Side-chain changes in a nanobody against a bacterial toxin-antitoxin repressor

The target was the cytotoxic translational repressor of a bacterial toxin-antitoxin stability system.

Target sequence: MKRKVLLRNNKVKASVLKLPEDVRAAFYLLAKEIEITGPVRGNWPNYSKLGKKGVHHCHLKKGKPTYVAIWKEEKEDKERVVFFEYVGTHEGANYDLYK

Starting nanobody, numbered sequentially along the chain: QVQLQESGGGLVQAGGSLRLSCAASGFTHRPPLIGWYRQAPGKEREFVAAIFGESYLFYADSVKGRFTISRDNAKNTVYLQMNSLKPEDTAVYYCAALSGEGFEIRFYWGQGTQVTVSS

Here is the predicted structure of the unmutated complex.
Amino acid sequence: MKRKVLLRNNKVKASVLKLPEDVRAAFYLLAKEIEITGPVRGNWPNYSKLGKKGVHHCHLKKGKPTYVAIWKEEKEDKERVVFFEYVGTHEGANYDLYK
Amino acid sequence: QVQLQESGGGLVQAGGSLRLSCAASGFTHRPPLIGWYRQAPGKEREFVAAIFGESYLFYADSVKGRFTISRDNAKNTVYLQMNSLKPEDTAVYYCAALSGEGFEIRFYWGQGTQVTVSS
């Protein structure tokens, strides 16, 4: 089932543009897989569902720093939409928003 | 309007080779990510290979060492050279490209080209 995939806001969009090129490539591949097959990406590093309903997380690149992505599936009318909520370093992520 | 046109599919014996082409047009900017997916009968569409930017190449483990993705910027065309083909490579091959406009991460798809590998 296809999903419409969006960046939540300008902050997330700017964050994507600031990623190292290899991490940005991984991010776009992740987004494409979510569009094609949905928000559960267990084949991605450190994938997990977060406490908040419909919120998902994985690593884009391990190392120092570790890069992560957080996305949320929402239902709009009869459509399912996935928003990237955060893309950036693990240290910069506020996981308390997703508990 | 964005168009992706695949060509180069066909019937080939196991061990043989094919080169697929994907001609891209109508993009406001050259797509930062363009590549190939495939779908075998009764299976989900799966990743094969992609190019990001000028030099980042990605391959599914099942095709590493056998398939090579490349592009010709002058022709706005991406190629998939498929060598040492196996019957399990039989599928419809789809070109896909990212459009980098706005807040939507939108992927455009071609119509697909059939690749059949006989034993």

Every structure and outcome here was predicted, and none was measured.

Round 1. Y56→F removed the hydroxyl from a CDR2 tyrosine that lay against target E21 and D22. The predicted outcome was essentially unchanged affinity, so the starting design remained the reference. Phenylalanine met the same two residues, suggesting that the ring made these contacts with little help from the hydroxyl.

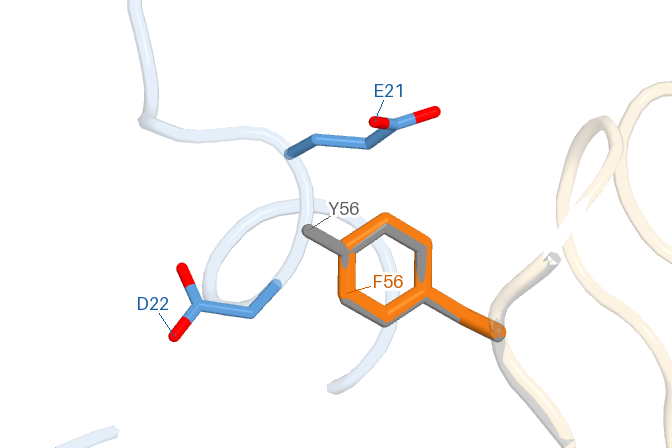
Y56→F beside target E21 and D22, with the old side chain gray, the new one orange and target residues blue. In every panel, a dashed line is a polar contact in that particular model; the description keeps to bonds found in a majority of the models.

Round 2. L98→I altered a CDR3 leucine that rested on target Y28. In the modelled complex the variant bound more favorably, and it became the reference. Isoleucine kept Y28 and also reached target K32. Binder F107 gained target V5, binder E104 shifted from target K4 to L6, and binder R45 approached the like-charged target K2. The benefit may have come from a small resettling of CDR3.

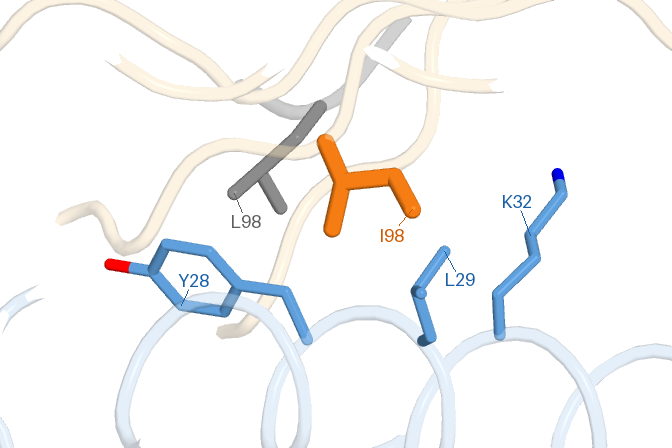
L98→I with target Y28, L29 and K32.

Round 3. G102→I replaced a CDR3 glycine that only grazed target L7 and K13. The computed verdict was a large loss, and the change was dropped. No reliable pose emerged, so contacts could not explain it. Possibly a hydrophobic side chain branching next to the backbone suited this part of the loop poorly.

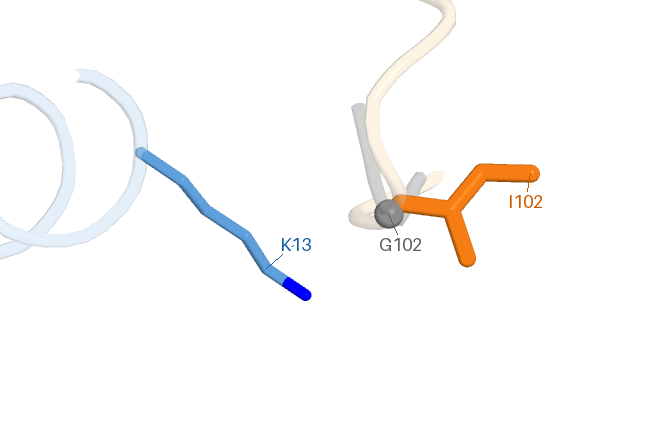
G102→I near target K13.

Round 4. G100→I replaced another CDR3 glycine, this one in faint contact with target Y28. The variant was predicted to bind much like the reference and was not kept. Isoleucine reached target L7 and Y28, the backbone of binder G102 hydrogen-bonded to target K13, and binder E104 returned from target L6 to K4. The extra contacts apparently brought no net benefit.

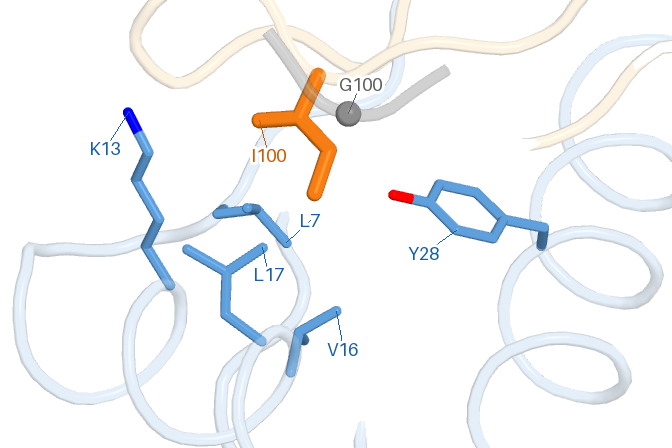
G100→I among target L7, K13, V16, L17 and Y28.

Round 5. F58→V + I98→L + F103→L changed both CDR2 and CDR3. Binder F58 had covered target A25 and L29, and I98 had touched target Y28 and K32. F103 had lain against target L7, N9, N10 and K13, with a backbone-to-backbone hydrogen bond to L7. The model suggested tighter binding, and this variant, with leucine restored at 98, became the reference. L103 preserved the phenylalanine's contacts, V58 only skimmed its old partners, and L98 gave up target K32. Target L29 now met binder F47 and F52 in place of L33. Binder Y56 gained target A25, F52 left target E21, and R45 moved away from target K2. Repacking around the target helix may have helped, but no single change could be credited.

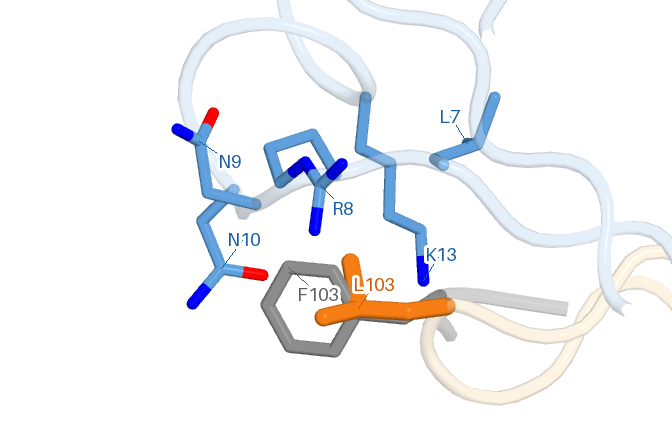
F103→L with target L7, R8, N9, N10 and K13.

Round 6. Y56→R put a positive charge where the binder's ring had touched target E21, D22 and A25. Predicted binding decreased sharply, and the reference stood. Arginine made only glancing contact with the two acidic residues and none with A25. Opposite charge was apparently a poor substitute for a flat ring lying against the helix.

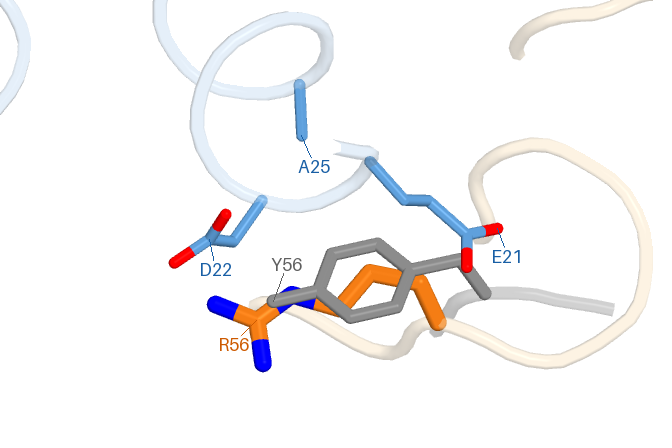
Y56→R with target E21, D22 and A25.

Round 7. Y56→F was tried again, now with the tyrosine touching target A25 as well as E21 and D22. The prediction was about equal affinity, and tyrosine stayed. Phenylalanine held all these partners, although binder F107 lost target A31. Again the hydroxyl seemed dispensable.

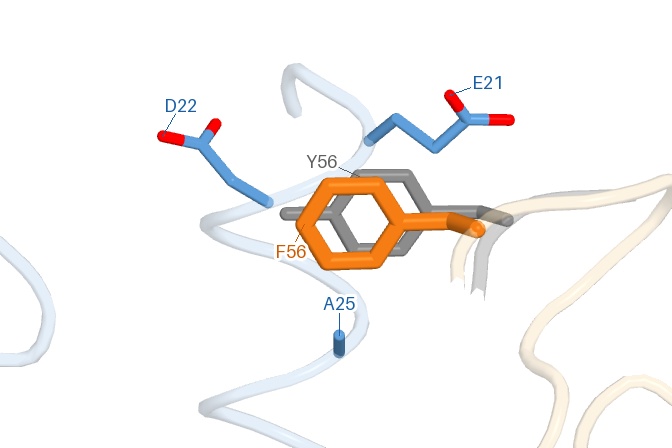
Y56→F with target E21, D22 and A25.

Round 8. Y56→N exchanged the same ring, resting on target E21, D22 and A25, for a short amide. In simulation the variant bound far less favorably than the reference and was set aside. Asparagine reached only E21, and binder F52 lost target L29. The amide was probably too small to span the patch.

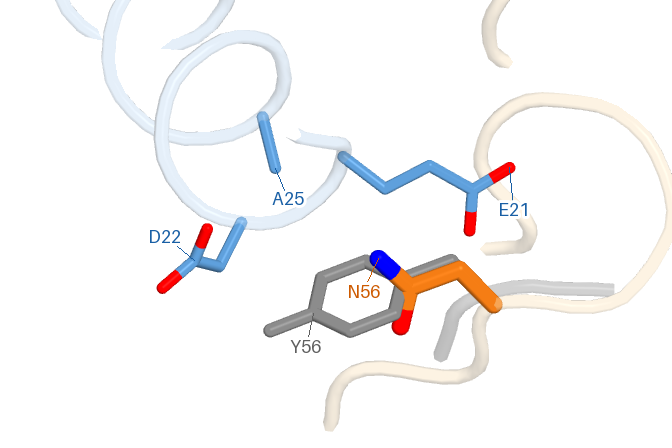
Y56→N with target E21, D22 and A25.

Round 9. F52→Y + G102→S + F107→N added polar groups to CDR2 and CDR3. Binder F52 had sat against target A25, Y28 and L29, the G102 backbone had hydrogen-bonded to target K13, and F107 had touched target A31, K32 and E35. The computed verdict was a heavy loss, and none of the changes was kept. Y52 left target L29, met E21 and hydrogen-bonded to R24, while binder L33 and V58 took up L29. S102 only brushed target K13, whose hydrogen bond passed to the backbone of binder E101. N107 hydrogen-bonded to target K32 and kept E35 but lost A31. The new polar bonds may not have repaid the lost nonpolar packing, though this round could not separate the changes.

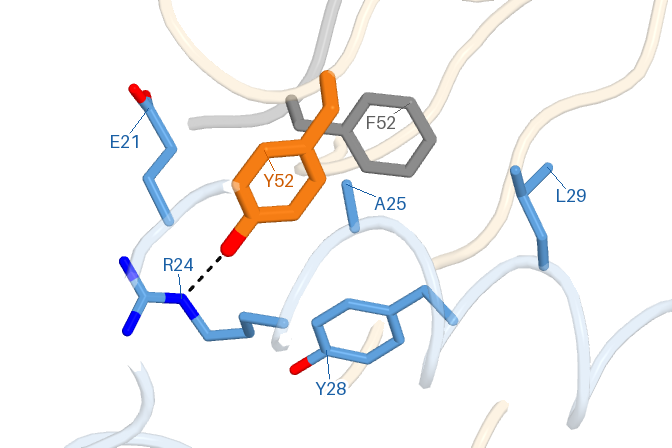
F52→Y with target E21, R24, A25, Y28 and L29.

Round 10. P32→N replaced a CDR1 proline that leaned on target Y28. The variant was predicted to bind more tightly and became the reference. Asparagine stayed against Y28 and added a hydrogen bond to it. The backbone of binder A97 bonded to target K32 and F107 gained target V5, while binder I105 lost target L7, A31 and F84. The likely advantage was a polar bond added without giving up the packing at Y28, though freeing the backbone from proline may also have mattered.

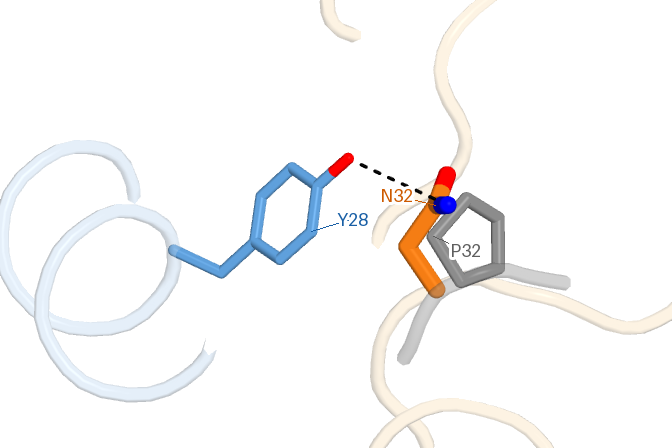
P32→N beside target Y28.

Round 11. F52→V shortened the CDR2 side chain that covered target A25, Y28 and L29. The model suggested much looser binding, so phenylalanine stayed. The variant could not be placed on the target with confidence. Valine, although hydrophobic, presumably lacked the ring's reach.

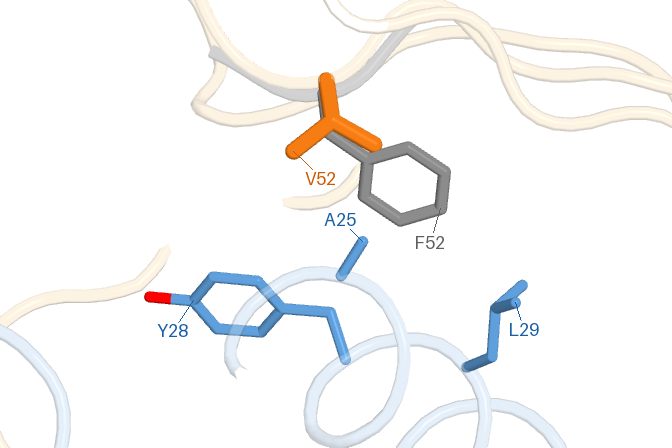
F52→V laid onto the reference pose, with target A25, Y28 and L29.

Round 12. F52→D put a carboxylate at the same site, facing target A25, Y28 and L29. Computed binding fell steeply, and the reference was unchanged. There was again no dependable pose. Burying a short, charged group against this largely nonpolar patch would probably have been costly.

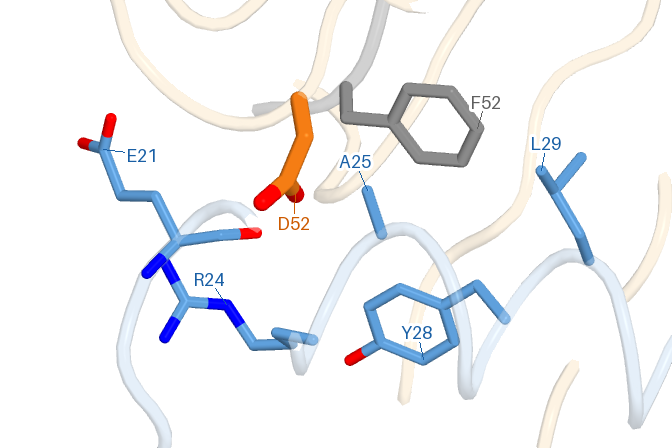
F52→D with target E21, R24, A25, Y28 and L29.

Round 13. F52→Y, this time alone, added a hydroxyl to the ring on target A25, Y28 and L29. The predicted outcome was a large loss of affinity, and the change was discarded. As in round 9, tyrosine traded target L29 for E21 and a hydrogen bond to R24. Binder L33 picked up L29 and the backbone of binder Y108 bonded to target K32, but N32 lost its bond to target Y28. Accommodating the hydroxyl seemed to unseat the ring, which may also have contributed in round 9.

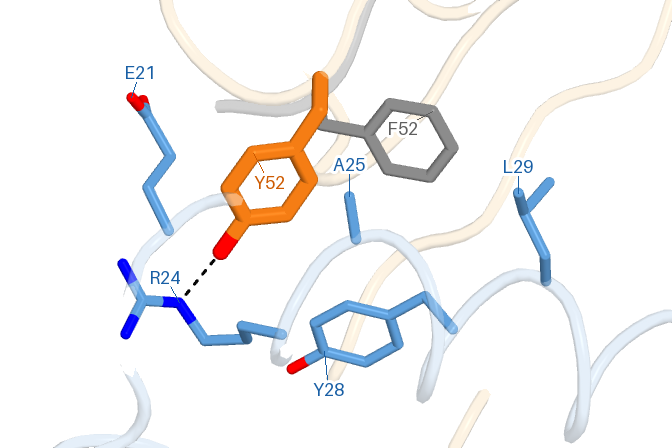
F52→Y among target E21, R24, A25, Y28 and L29.

Round 14. Y56→N + L103→I + I105→F altered the ring on target E21, D22 and A25, along with two CDR3 residues paired with a target strand. Binder L103 had bonded backbone to backbone with target L7 and touched N9, N10 and K13. Binder I105 had bonded likewise with target V5 and touched V5 and F27. The computed verdict was a large loss, and the reference held. No trustworthy pose was obtained. Y56→N had been damaging alone in round 8, so the effects of the other two changes remained unknown.

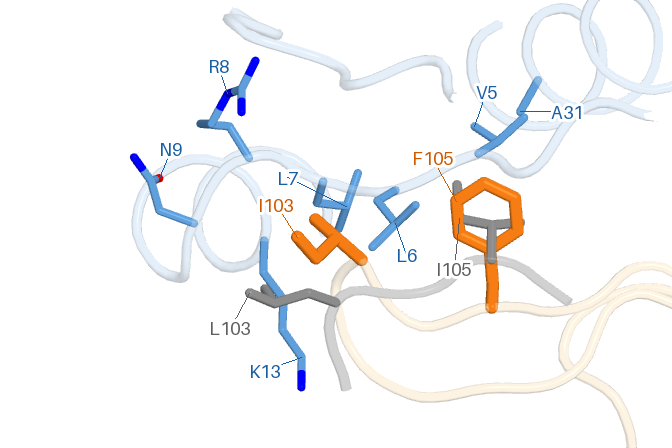
L103→I + I105→F laid onto the reference pose, with target V5 through N9, K13 and A31.

Round 15. A97→E placed an acid at the base of CDR3, where the alanine's backbone had hydrogen-bonded to target K32. The variant was expected to bind far more loosely and was not carried forward. Glutamate found no stable partner on the target. Binder N32 lost target Y28 entirely and F52 slid from target L29 toward E21, although I105 regained target L7 and A31. The larger, charged side chain probably disturbed how the loops sat.

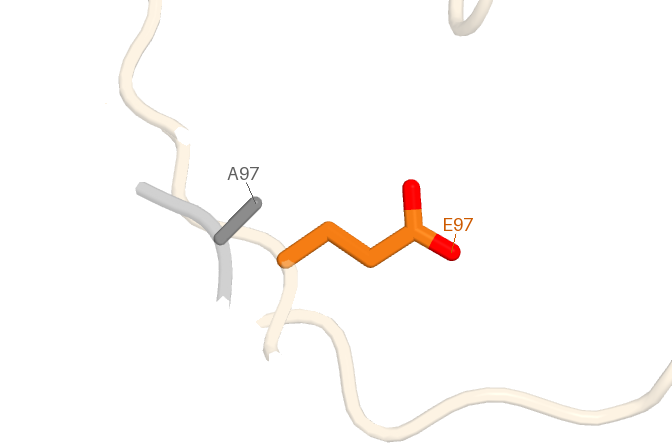
A97→E, with no target residue near enough to be drawn.

Round 16. G102→Q gave a long polar side chain to the CDR3 glycine that lightly touched target K13. The model suggested little change in binding, and glycine was retained. Glutamine made the same marginal contact. Size alone was therefore unlikely to explain round 3, where isoleucine's branching or hydrophobicity seemed the more plausible cause.

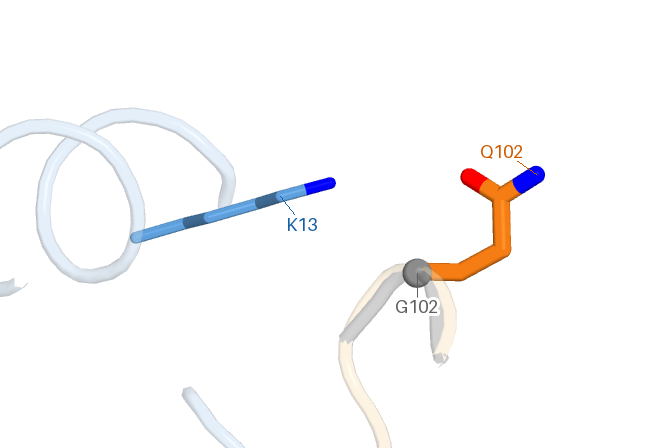
G102→Q near target K13.

Round 17. L33→Y enlarged a CDR1 residue at the fringe of target Y28 and L29. Predicted binding decreased greatly, and leucine stayed. Tyrosine engaged those residues no more closely. Binder I105 regained target L7, but N32 lost its hydrogen bond to target Y28, suggesting that the ring crowded its neighbors.

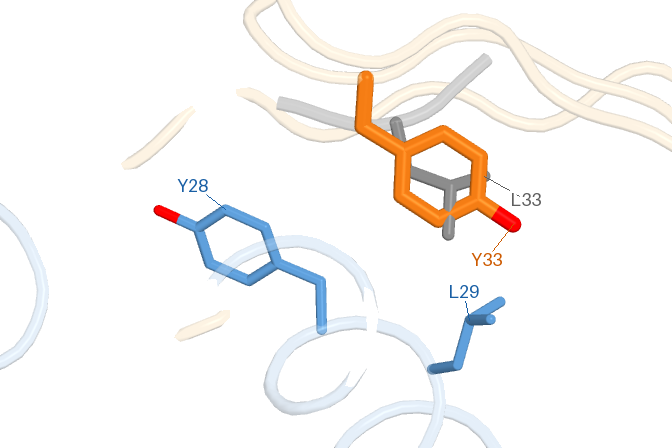
L33→Y with target Y28 and L29.

Round 18. Y56→R was repeated on the current reference, whose tyrosine still covered target E21, D22 and A25. The prediction was a large drop in affinity, and the change was rejected. Arginine kept only D22, and binder N32 lost its bond to target Y28. As in round 6, ring packing appeared to matter more here than complementary charge.

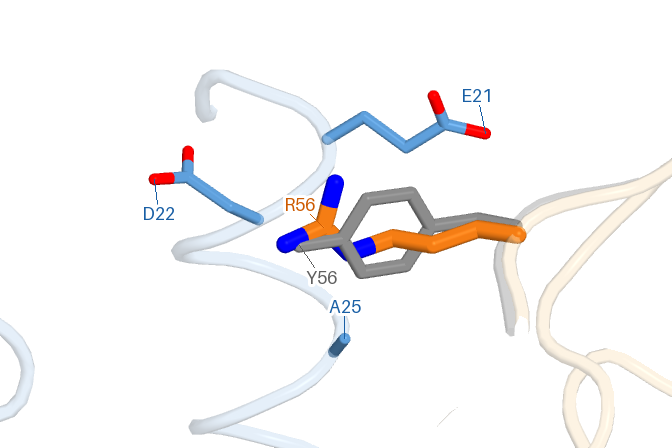
Y56→R beside target E21, D22 and A25.

The best design overall came from round 10 and differed from the start by P32→N + F58→V + F103→L. It was predicted to bind far better than the start, with a confidently modelled interface.

Final sequence: QVQLQESGGGLVQAGGSLRLSCAASGFTHRPNLIGWYRQAPGKEREFVAAIFGESYLVYADSVKGRFTISRDNAKNTVYLQMNSLKPEDTAVYYCAALSGEGLEIRFYWGQGTQVTVSS

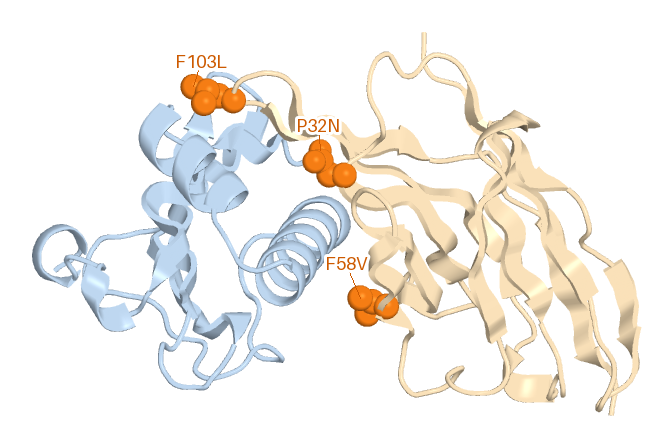
The whole final complex, with the target pale blue, the binder pale orange and the side chains that differ from the start as orange spheres.

The predictions favored a binder that covered the target's helical face, from E21 to I36, with aromatic and aliphatic side chains. Binder position 52 did best with phenylalanine against target A25, Y28 and L29. Position 56 called for an aromatic ring, tyrosine or phenylalanine, over target E21, D22 and A25. Asparagine at 32 supplied a hydrogen bond to target Y28, beside an aliphatic residue at 98, where isoleucine outranked leucine in the only isolated comparison. Binder F47 covered target L29, F107 lay against target V5, A31, K32 and E35, and Y37 and W109 met target K32 and I36, though none of these binder residues was varied alone. In CDR3, L103 and I105 paired through their backbones with the target strand at L7 and V5. Leucine at 103 and valine at 58 were favored only as part of a combination.

The predictions disfavored valine, aspartate and even tyrosine at binder position 52, arginine or asparagine at 56, tyrosine at 33, glutamate at 97 and isoleucine at 102. On the whole, they favored keeping the rings at 52 and 56 seated and the bond to target Y28 intact over adding charge or bulk.